# Nanobody substitutions at the interface with a Burkholderiales ACT domain protein

The starting design is a 124-residue nanobody (VHH) with no reliably predicted position on its target, an ACT domain-containing protein from Burkholderiales. All structures and effects on binding are inferred from computer models rather than measured.

Target sequence: APERVLQTTWSADVLGGRGASVYPVDLMIEATDRQGLLRDISEVFAREKINVVGVKTQSRRTAAFMQFTVEVSNSAQVQRACTLLGEVSGVVRAGRKA

Starting nanobody: EVQLVESGGGLVQPGGSLRLSCAASGRLSTIIAMGWYRQAPGKGRELVAGIVVIGGRTGYADSVKGRFTISRDNAKNTLYLQMNSLRPEDTAVYYCAFSKEFLTGGGSFEAEYWGQGTLVTVSS

Folding the sequences together gives this model.
């Protein structure tokens, strides 16, 4: 419904990154759904100083599928983030969306 | 599936306070945003306050800034709305709402799960 739309801008500036030219990248995460999954994933982004500007999540049976839109400075940052995300308990797959 | 149950509504005099609670159960692991909406008689439902799981950021409607505070207790899976300095125009049914997505920069916040509502009446 139209009245359900939040017009408040939600800043996702986790660590206040500055001076860097950044661009948006979509990451896809497939995981075994569990309590605390999003907290553990968000801690990776916070530690790596990656700003999260969008999230879509879906669950299906015992799996969770998540698309994170993040701002990064280079491909090495993306690669390191995906490696760390793959180490989160329950994560089956983490990578850049096409 | 997510179930939401609001409580804490009632009759209060202008200037008074109420604390609304929203107990959540079910599959909460993919919930990314939470909020309180209200609907006054004959009016549309409007967002009052929201909180995003990633980063913990909050947002408020201009009409309630400084008077209302949204918060959550993760251990109890409960969302709260502390309402202070209540005014007659705050009279409404208040709904708890949860969502599996959010977008910044003016994007939409589409709640997928709703409670049944709790009535708040502010009157002398």
């Amino acid at each position: 419904a139209p009245e359900r739309v939040l017009q408040t801008t939600w800043s996702a500036d986790v660590l206040g990154g500055r001076g860097a030219s950044v661009y948006p990248v979509d990451l896809m995460i497939e995981a075994t759904d569990r309590q605390g999954l999003l907290r553990d994933i968000s801690e990776v982004f916070a530690r790596e100083k990656i700003n999260v500007v969008g999230v879509k999540t879906q669950s299906r049976r015992t799996a969770a599928f998540m698309q994170f839109t993040v701002e990064v400075s280079n491909s090495a940052q993306v690669q390191r983030a995906c490696t760390l995300l793959g180490e989160v308990s329950g994560v089956v797959r983490a990578g850049r969306k096409a | 599936e997510v179930q939401l149950v609001e409580s804490g509504g009632g009759l209060v005099q202008p200037g008074g306070s109420l604390r609304l609670s929203c107990a959540a159960s079910g599959r909460l692991s993919t919930i990314i945003a939470m909020g309180w909406y209200r609907q006054a008689p004959g009016k549309g439902r409007e967002l009052v306050a929201g909180i995003v799981v990633i980063g913990g950021r909050t947002g408020y409607a201009d009409s309630v800034k400084g008077r209302f505070t949204i918060s959550r207790d993760n251990a109890k899976n409960t969302l709260y709305l502390q309402m202070n300095s209540l005014r007659p125009e705050d009279t409404a049914v208040y709904y708890c709402a949860f969502s599996k997505e959010f977008l910044t920069g003016g994007g939409s916040f589409e709640a997928e799960y709703w409670g049944q509502g709790t009535l708040v009446t502010v009157s002398s």

Numbering runs sequentially along each chain and follows no antibody scheme. Each trial alters the best design so far, the incumbent, and is compared with it. Residues belong to the nanobody unless assigned to the target.

Trial 1. I51L exchanges isomers in CDR2, at a residue with no established contacts. Predicted binding is on par with the starting design, which remains the incumbent. L51 only grazes target W10, apparently too little to anchor the nanobody.

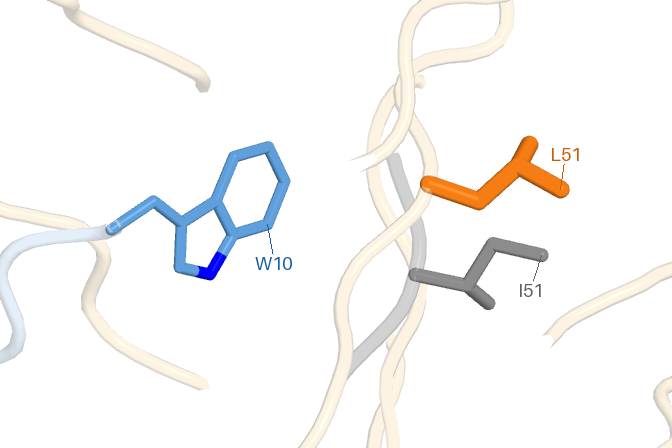
I51L beside target W10, with the old side chain gray, the new one orange and target residues blue, as in all close-ups. In every panel, a dashed line is a polar contact in that particular model; the text goes by what most predictions agree on, which may be fewer bonds.

Trial 2. T30M lengthens a CDR1 side chain whose placement is likewise uncertain. The variant is predicted to outbind the starting design and becomes the incumbent. M30 packs against target D33, L38, T57, A64 and M66, and its backbone hydrogen-bonds to target T57. The flexible methionine probably reaches into a largely nonpolar patch that threonine is too short to fill.

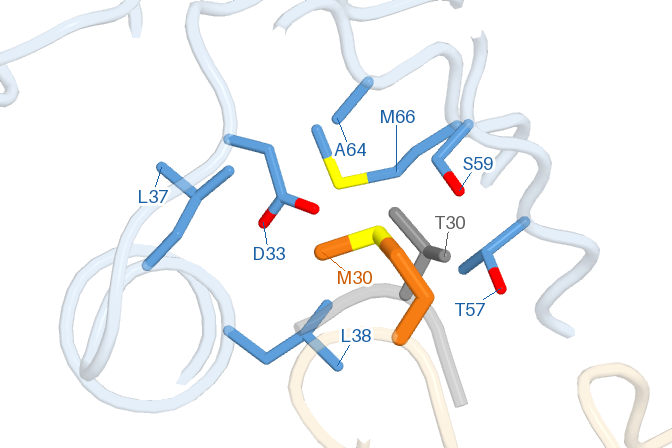
T30M with target D33, L38, T57, A64 and M66.

Trial 3. K100S shortens a CDR3 residue whose backbone hydrogen-bonds to target T57. The substitution weakens predicted binding and is dropped. The backbone bonds survive, but M30 loses its packing on target D33 and M66. Lysine may therefore help indirectly, by keeping CDR1 seated.

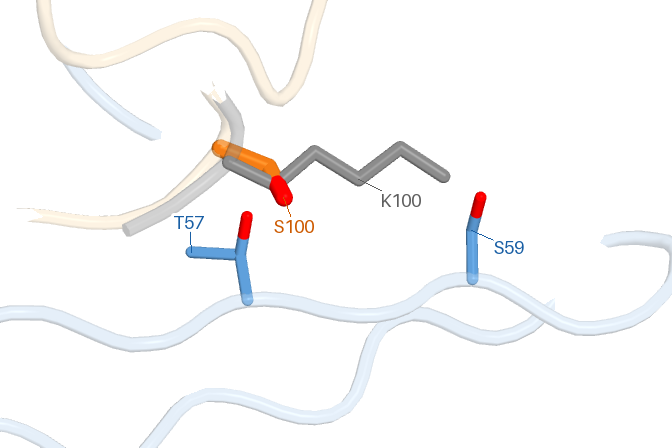
K100S with target T57 and S59.

Trial 4. F109R puts a charge in CDR3 where phenylalanine brushes target L6, T8 and W10. The computed comparison is a tie, so F109 stays. R109 makes no lasting contact, which suggests that the ring contributes little here.

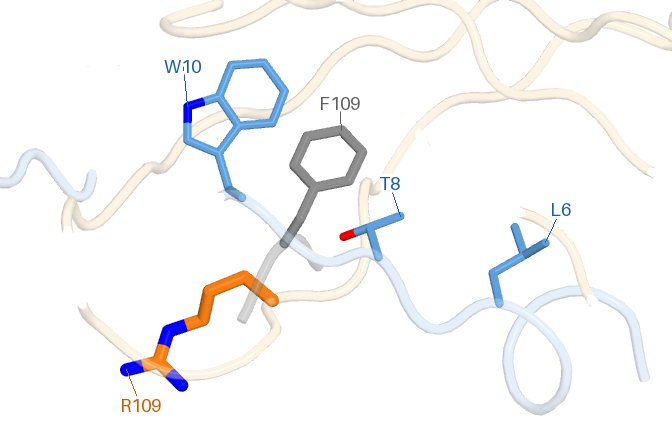
F109R with target L6, T8 and W10.

Trial 5. T104R replaces a CDR3 threonine that hydrogen-bonds to the backbone of target V53 through both its main chain and its side chain. The change proves inconsequential in the model and is not kept. R104 retains the main-chain bond, packs on target L15 and V53, and forms a salt bridge with target E71. It also lies near the positive target R18, and M30 loses contact with target D33, so gains and costs may cancel.

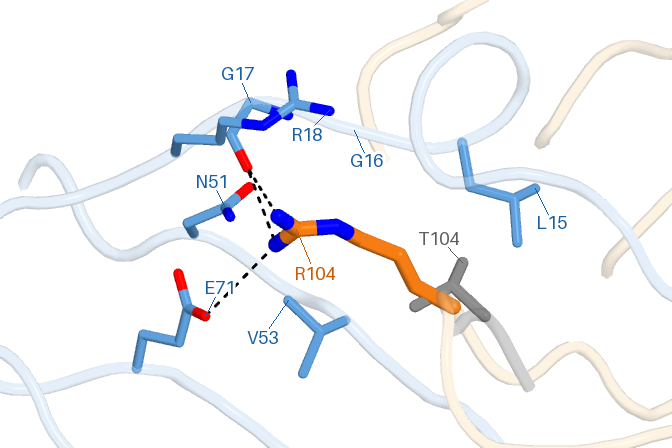
T104R with target L15, R18, V53 and E71.

Trial 6. F102W enlarges a CDR3 ring that packs on target V53 and G54, at a residue whose backbone pairs with target V55. The result is a predicted gain, and the variant becomes the incumbent. The pose shifts, and W102 keeps those contacts while adding target V52. The broader indole probably covers more of the target strand without disturbing the backbone pairing.

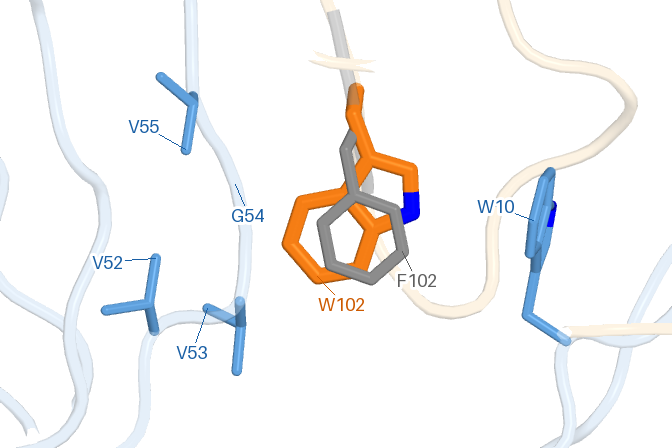
F102W with target W10 and V52 through V55.

Trial 7. G59L/T104S alters CDR2 and CDR3 together. G59 lightly touches target W10 and S11, while T104 packs on target V53 and pairs with its backbone. Modelled binding is tighter, and both substitutions carry forward. S104 preserves the threonine's contacts, L59 finds no steady partner, and packing is lost between M30 and target D33 and between L47 and target T8. These contacts do not explain the gain, and neither substitution can be credited alone.

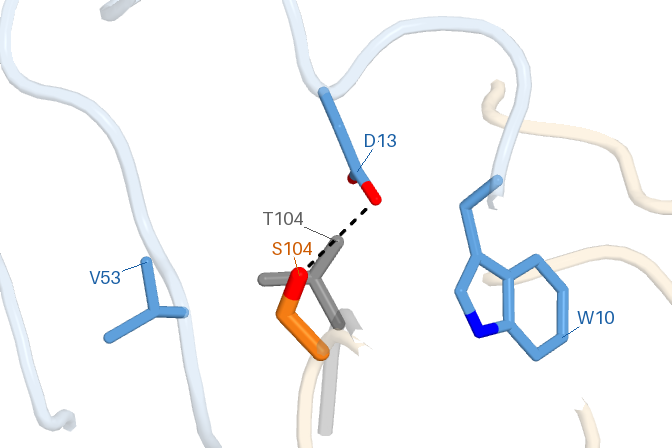
T104S with target W10, D13 and V53.

Trial 8. I31Y introduces an aromatic ring at a CDR1 position in marginal contact with target L38. The variant underperforms the incumbent in the prediction and is discarded. Y31 is just as peripheral, but the pose moves: I32 leaves target T57, while M30 gains target D33 and W102 gains target V55. The bulkier residue may reposition the loop unfavorably, though the mixed changes leave the cause unclear.

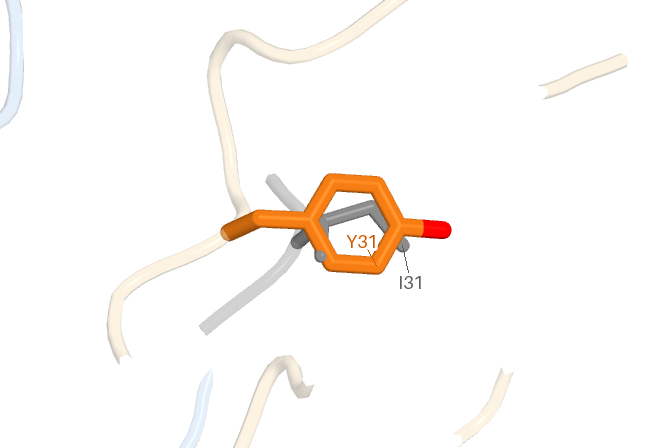
I31Y, with no target residue near enough to draw.

Trial 9. G105F adds a large side chain to a CDR3 glycine with no stable target contact. Predicted binding is essentially unchanged, and G105 stays. F105 also finds no partner, so its hydrophobic surface apparently goes unused. Elsewhere, M30 regains target D33 and S104 adds a hydrogen bond to target V53, but I54 loses target F68.

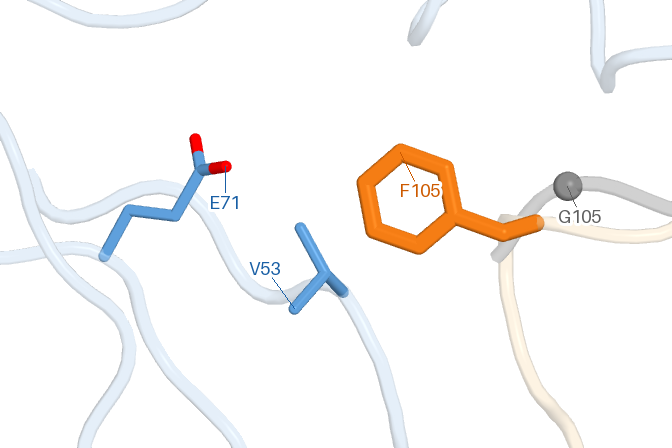
G105F with target V53 and E71.

Trial 10. R57T shortens a CDR2 arginine that hydrogen-bonds to target N51 and the backbone of target V52. The predicted advantage goes to the incumbent, which stands. T57 in the nanobody makes no steady contact, presumably because its hydroxyl cannot span the distance that arginine bridges.

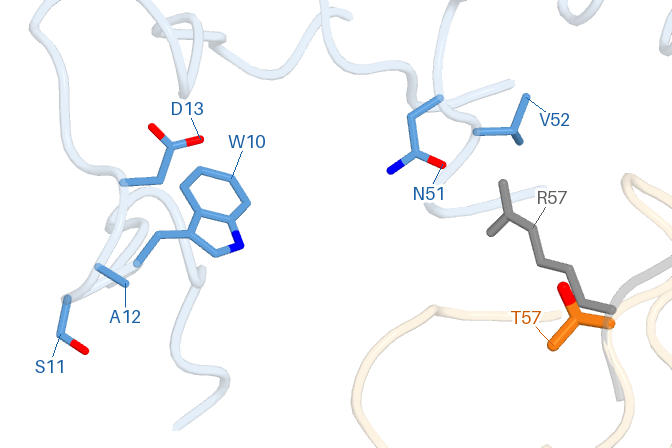
R57T with target D13, N51 and V52.

Trial 11. M30I replaces the methionine that packs on target L38, T57, A64 and M66 and hydrogen-bonds through its backbone to target T57. The model finds this strongly detrimental, and M30 is retained. I30 merely skims target T57, Q58 and S59, and new packing of R27 on target S59 does not compensate. Isoleucine, like the original threonine, is short and branched near the backbone, so the site appears to require reach as well as hydrophobicity.

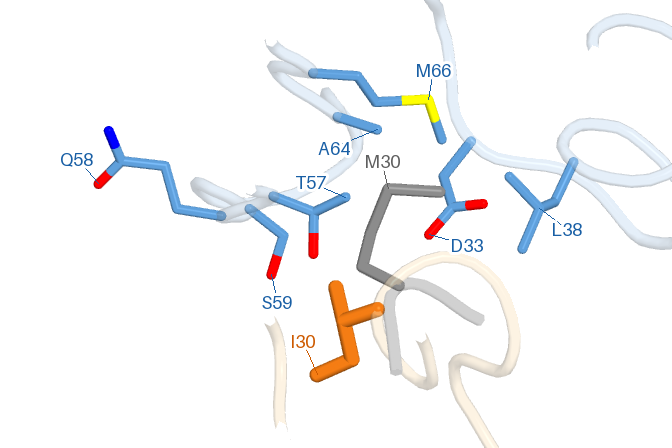
M30I with target L38, T57, Q58, S59, A64 and M66.

Trial 12. S29D places a carboxylate in CDR1 where serine hydrogen-bonds to target D33. The consequence is a large loss of predicted binding, and S29 stays. D29 packs on target Q35 but sits close to the negative target D33, and R27 loses its hydrogen bond to the backbone of target R61. Trading a hydrogen bond for charge repulsion probably dislodges this part of the loop.

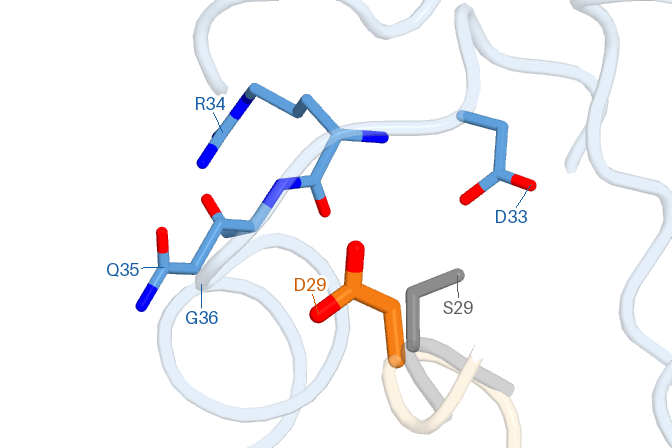
S29D with target D33, R34 and Q35.

Trial 13. L59I/L103I changes two leucines: L59 in CDR2 has no steady contact, and L103 in CDR3 grazes target V53 and G54. Computed binding is comparable to the incumbent's, and neither substitution is kept. Although the pose shifts, each isoleucine behaves like the leucine it replaces, suggesting that neither site demands an exact side-chain shape.

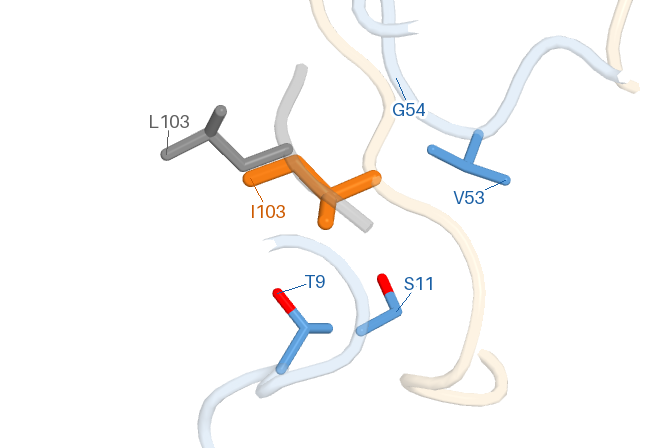
L103I with target T9, S11, V53 and G54.

Trial 14. L103P puts proline at the same CDR3 position, where leucine only lightly meets target V53 and G54. The variant is predicted to fall far short of the incumbent and is dropped. P103 keeps that light contact, but the pose shifts and S104 loses its backbone pairing with target V53. New packing of L47 on target L6 and S104 on target T69 does not offset this. Since isoleucine is tolerated, proline's constrained backbone and missing amide hydrogen are the likely problem.

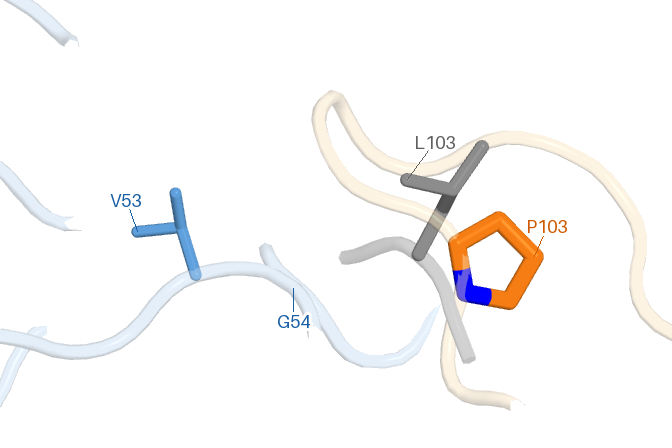
L103P with target V53 and G54.

Trial 15. F109V shrinks a CDR3 residue that has no persistent contact in the incumbent. The substitution leaves modelled binding about the same, and F109 remains. The pose shifts, but V109 also stays clear of the target. Together with F109R, this suggests a permissive position.

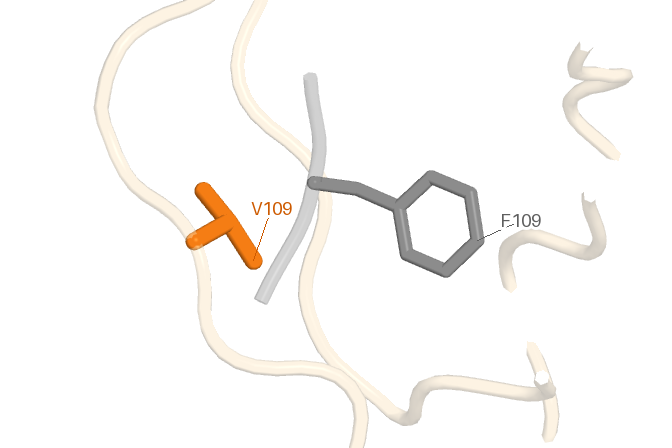
F109V, with the old binder overlaid on the new pose and no target residue near enough to draw.

Trial 16. G55E adds an acidic side chain in CDR2 where glycine just touches target S42. The prediction favors the variant, which becomes the incumbent. E55 packs on target A46, V53 gains target L38, and I54 trades target S42 and F68 for target V55, while I32 loses target T57. No salt bridge appears at E55, so the benefit may come from repacking CDR2 against the target helix.

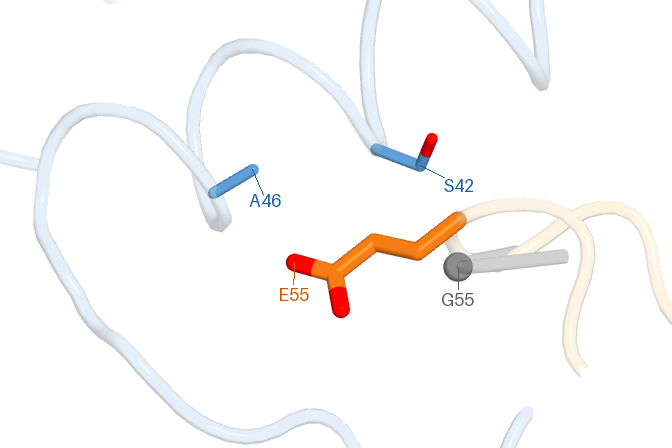
G55E with target S42 and A46.

The best design overall carries T30M/G55E/G59L/F102W/T104S. It has a confidently modelled interface and far better predicted binding than the start.

Final nanobody: EVQLVESGGGLVQPGGSLRLSCAASGRLSMIIAMGWYRQAPGKGRELVAGIVVIEGRTLYADSVKGRFTISRDNAKNTLYLQMNSLRPEDTAVYYCAFSKEWLSGGGSFEAEYWGQGTLVTVSS

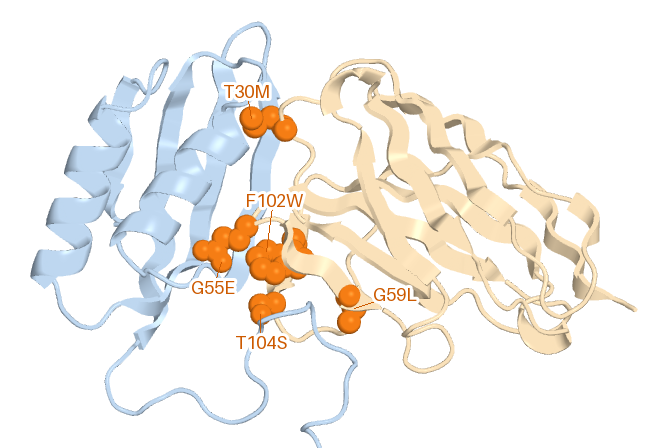
The final complex, with the target pale blue, the binder pale orange and side chains that differ from the start as orange spheres.

Against this target, the predictions favor a long, unbranched hydrophobic residue at position 30, filling the patch formed by target L37, L38, T57, A64 and M66. Nearby, the negative target D33 is suited by a hydrogen-bond donor at 29 and, in the final model, a salt bridge from R27.

In CDR3, they favor backbone pairing of positions 100, 102 and 104 with target T57, V55 and V53, with lysine at 100 and a broad aromatic ring at 102. In CDR2, they favor glutamate over glycine at 55 and arginine at 57, which reaches target N51, V52 and, in the final model, D13. That model also places V52, L59, W102 and F109 against target W10, although earlier trials show little preference at 109.

The predictions argue most strongly against isoleucine at 30, aspartate at 29 and proline at 103. They also disfavor tyrosine at 31, serine at 100 and threonine at 57.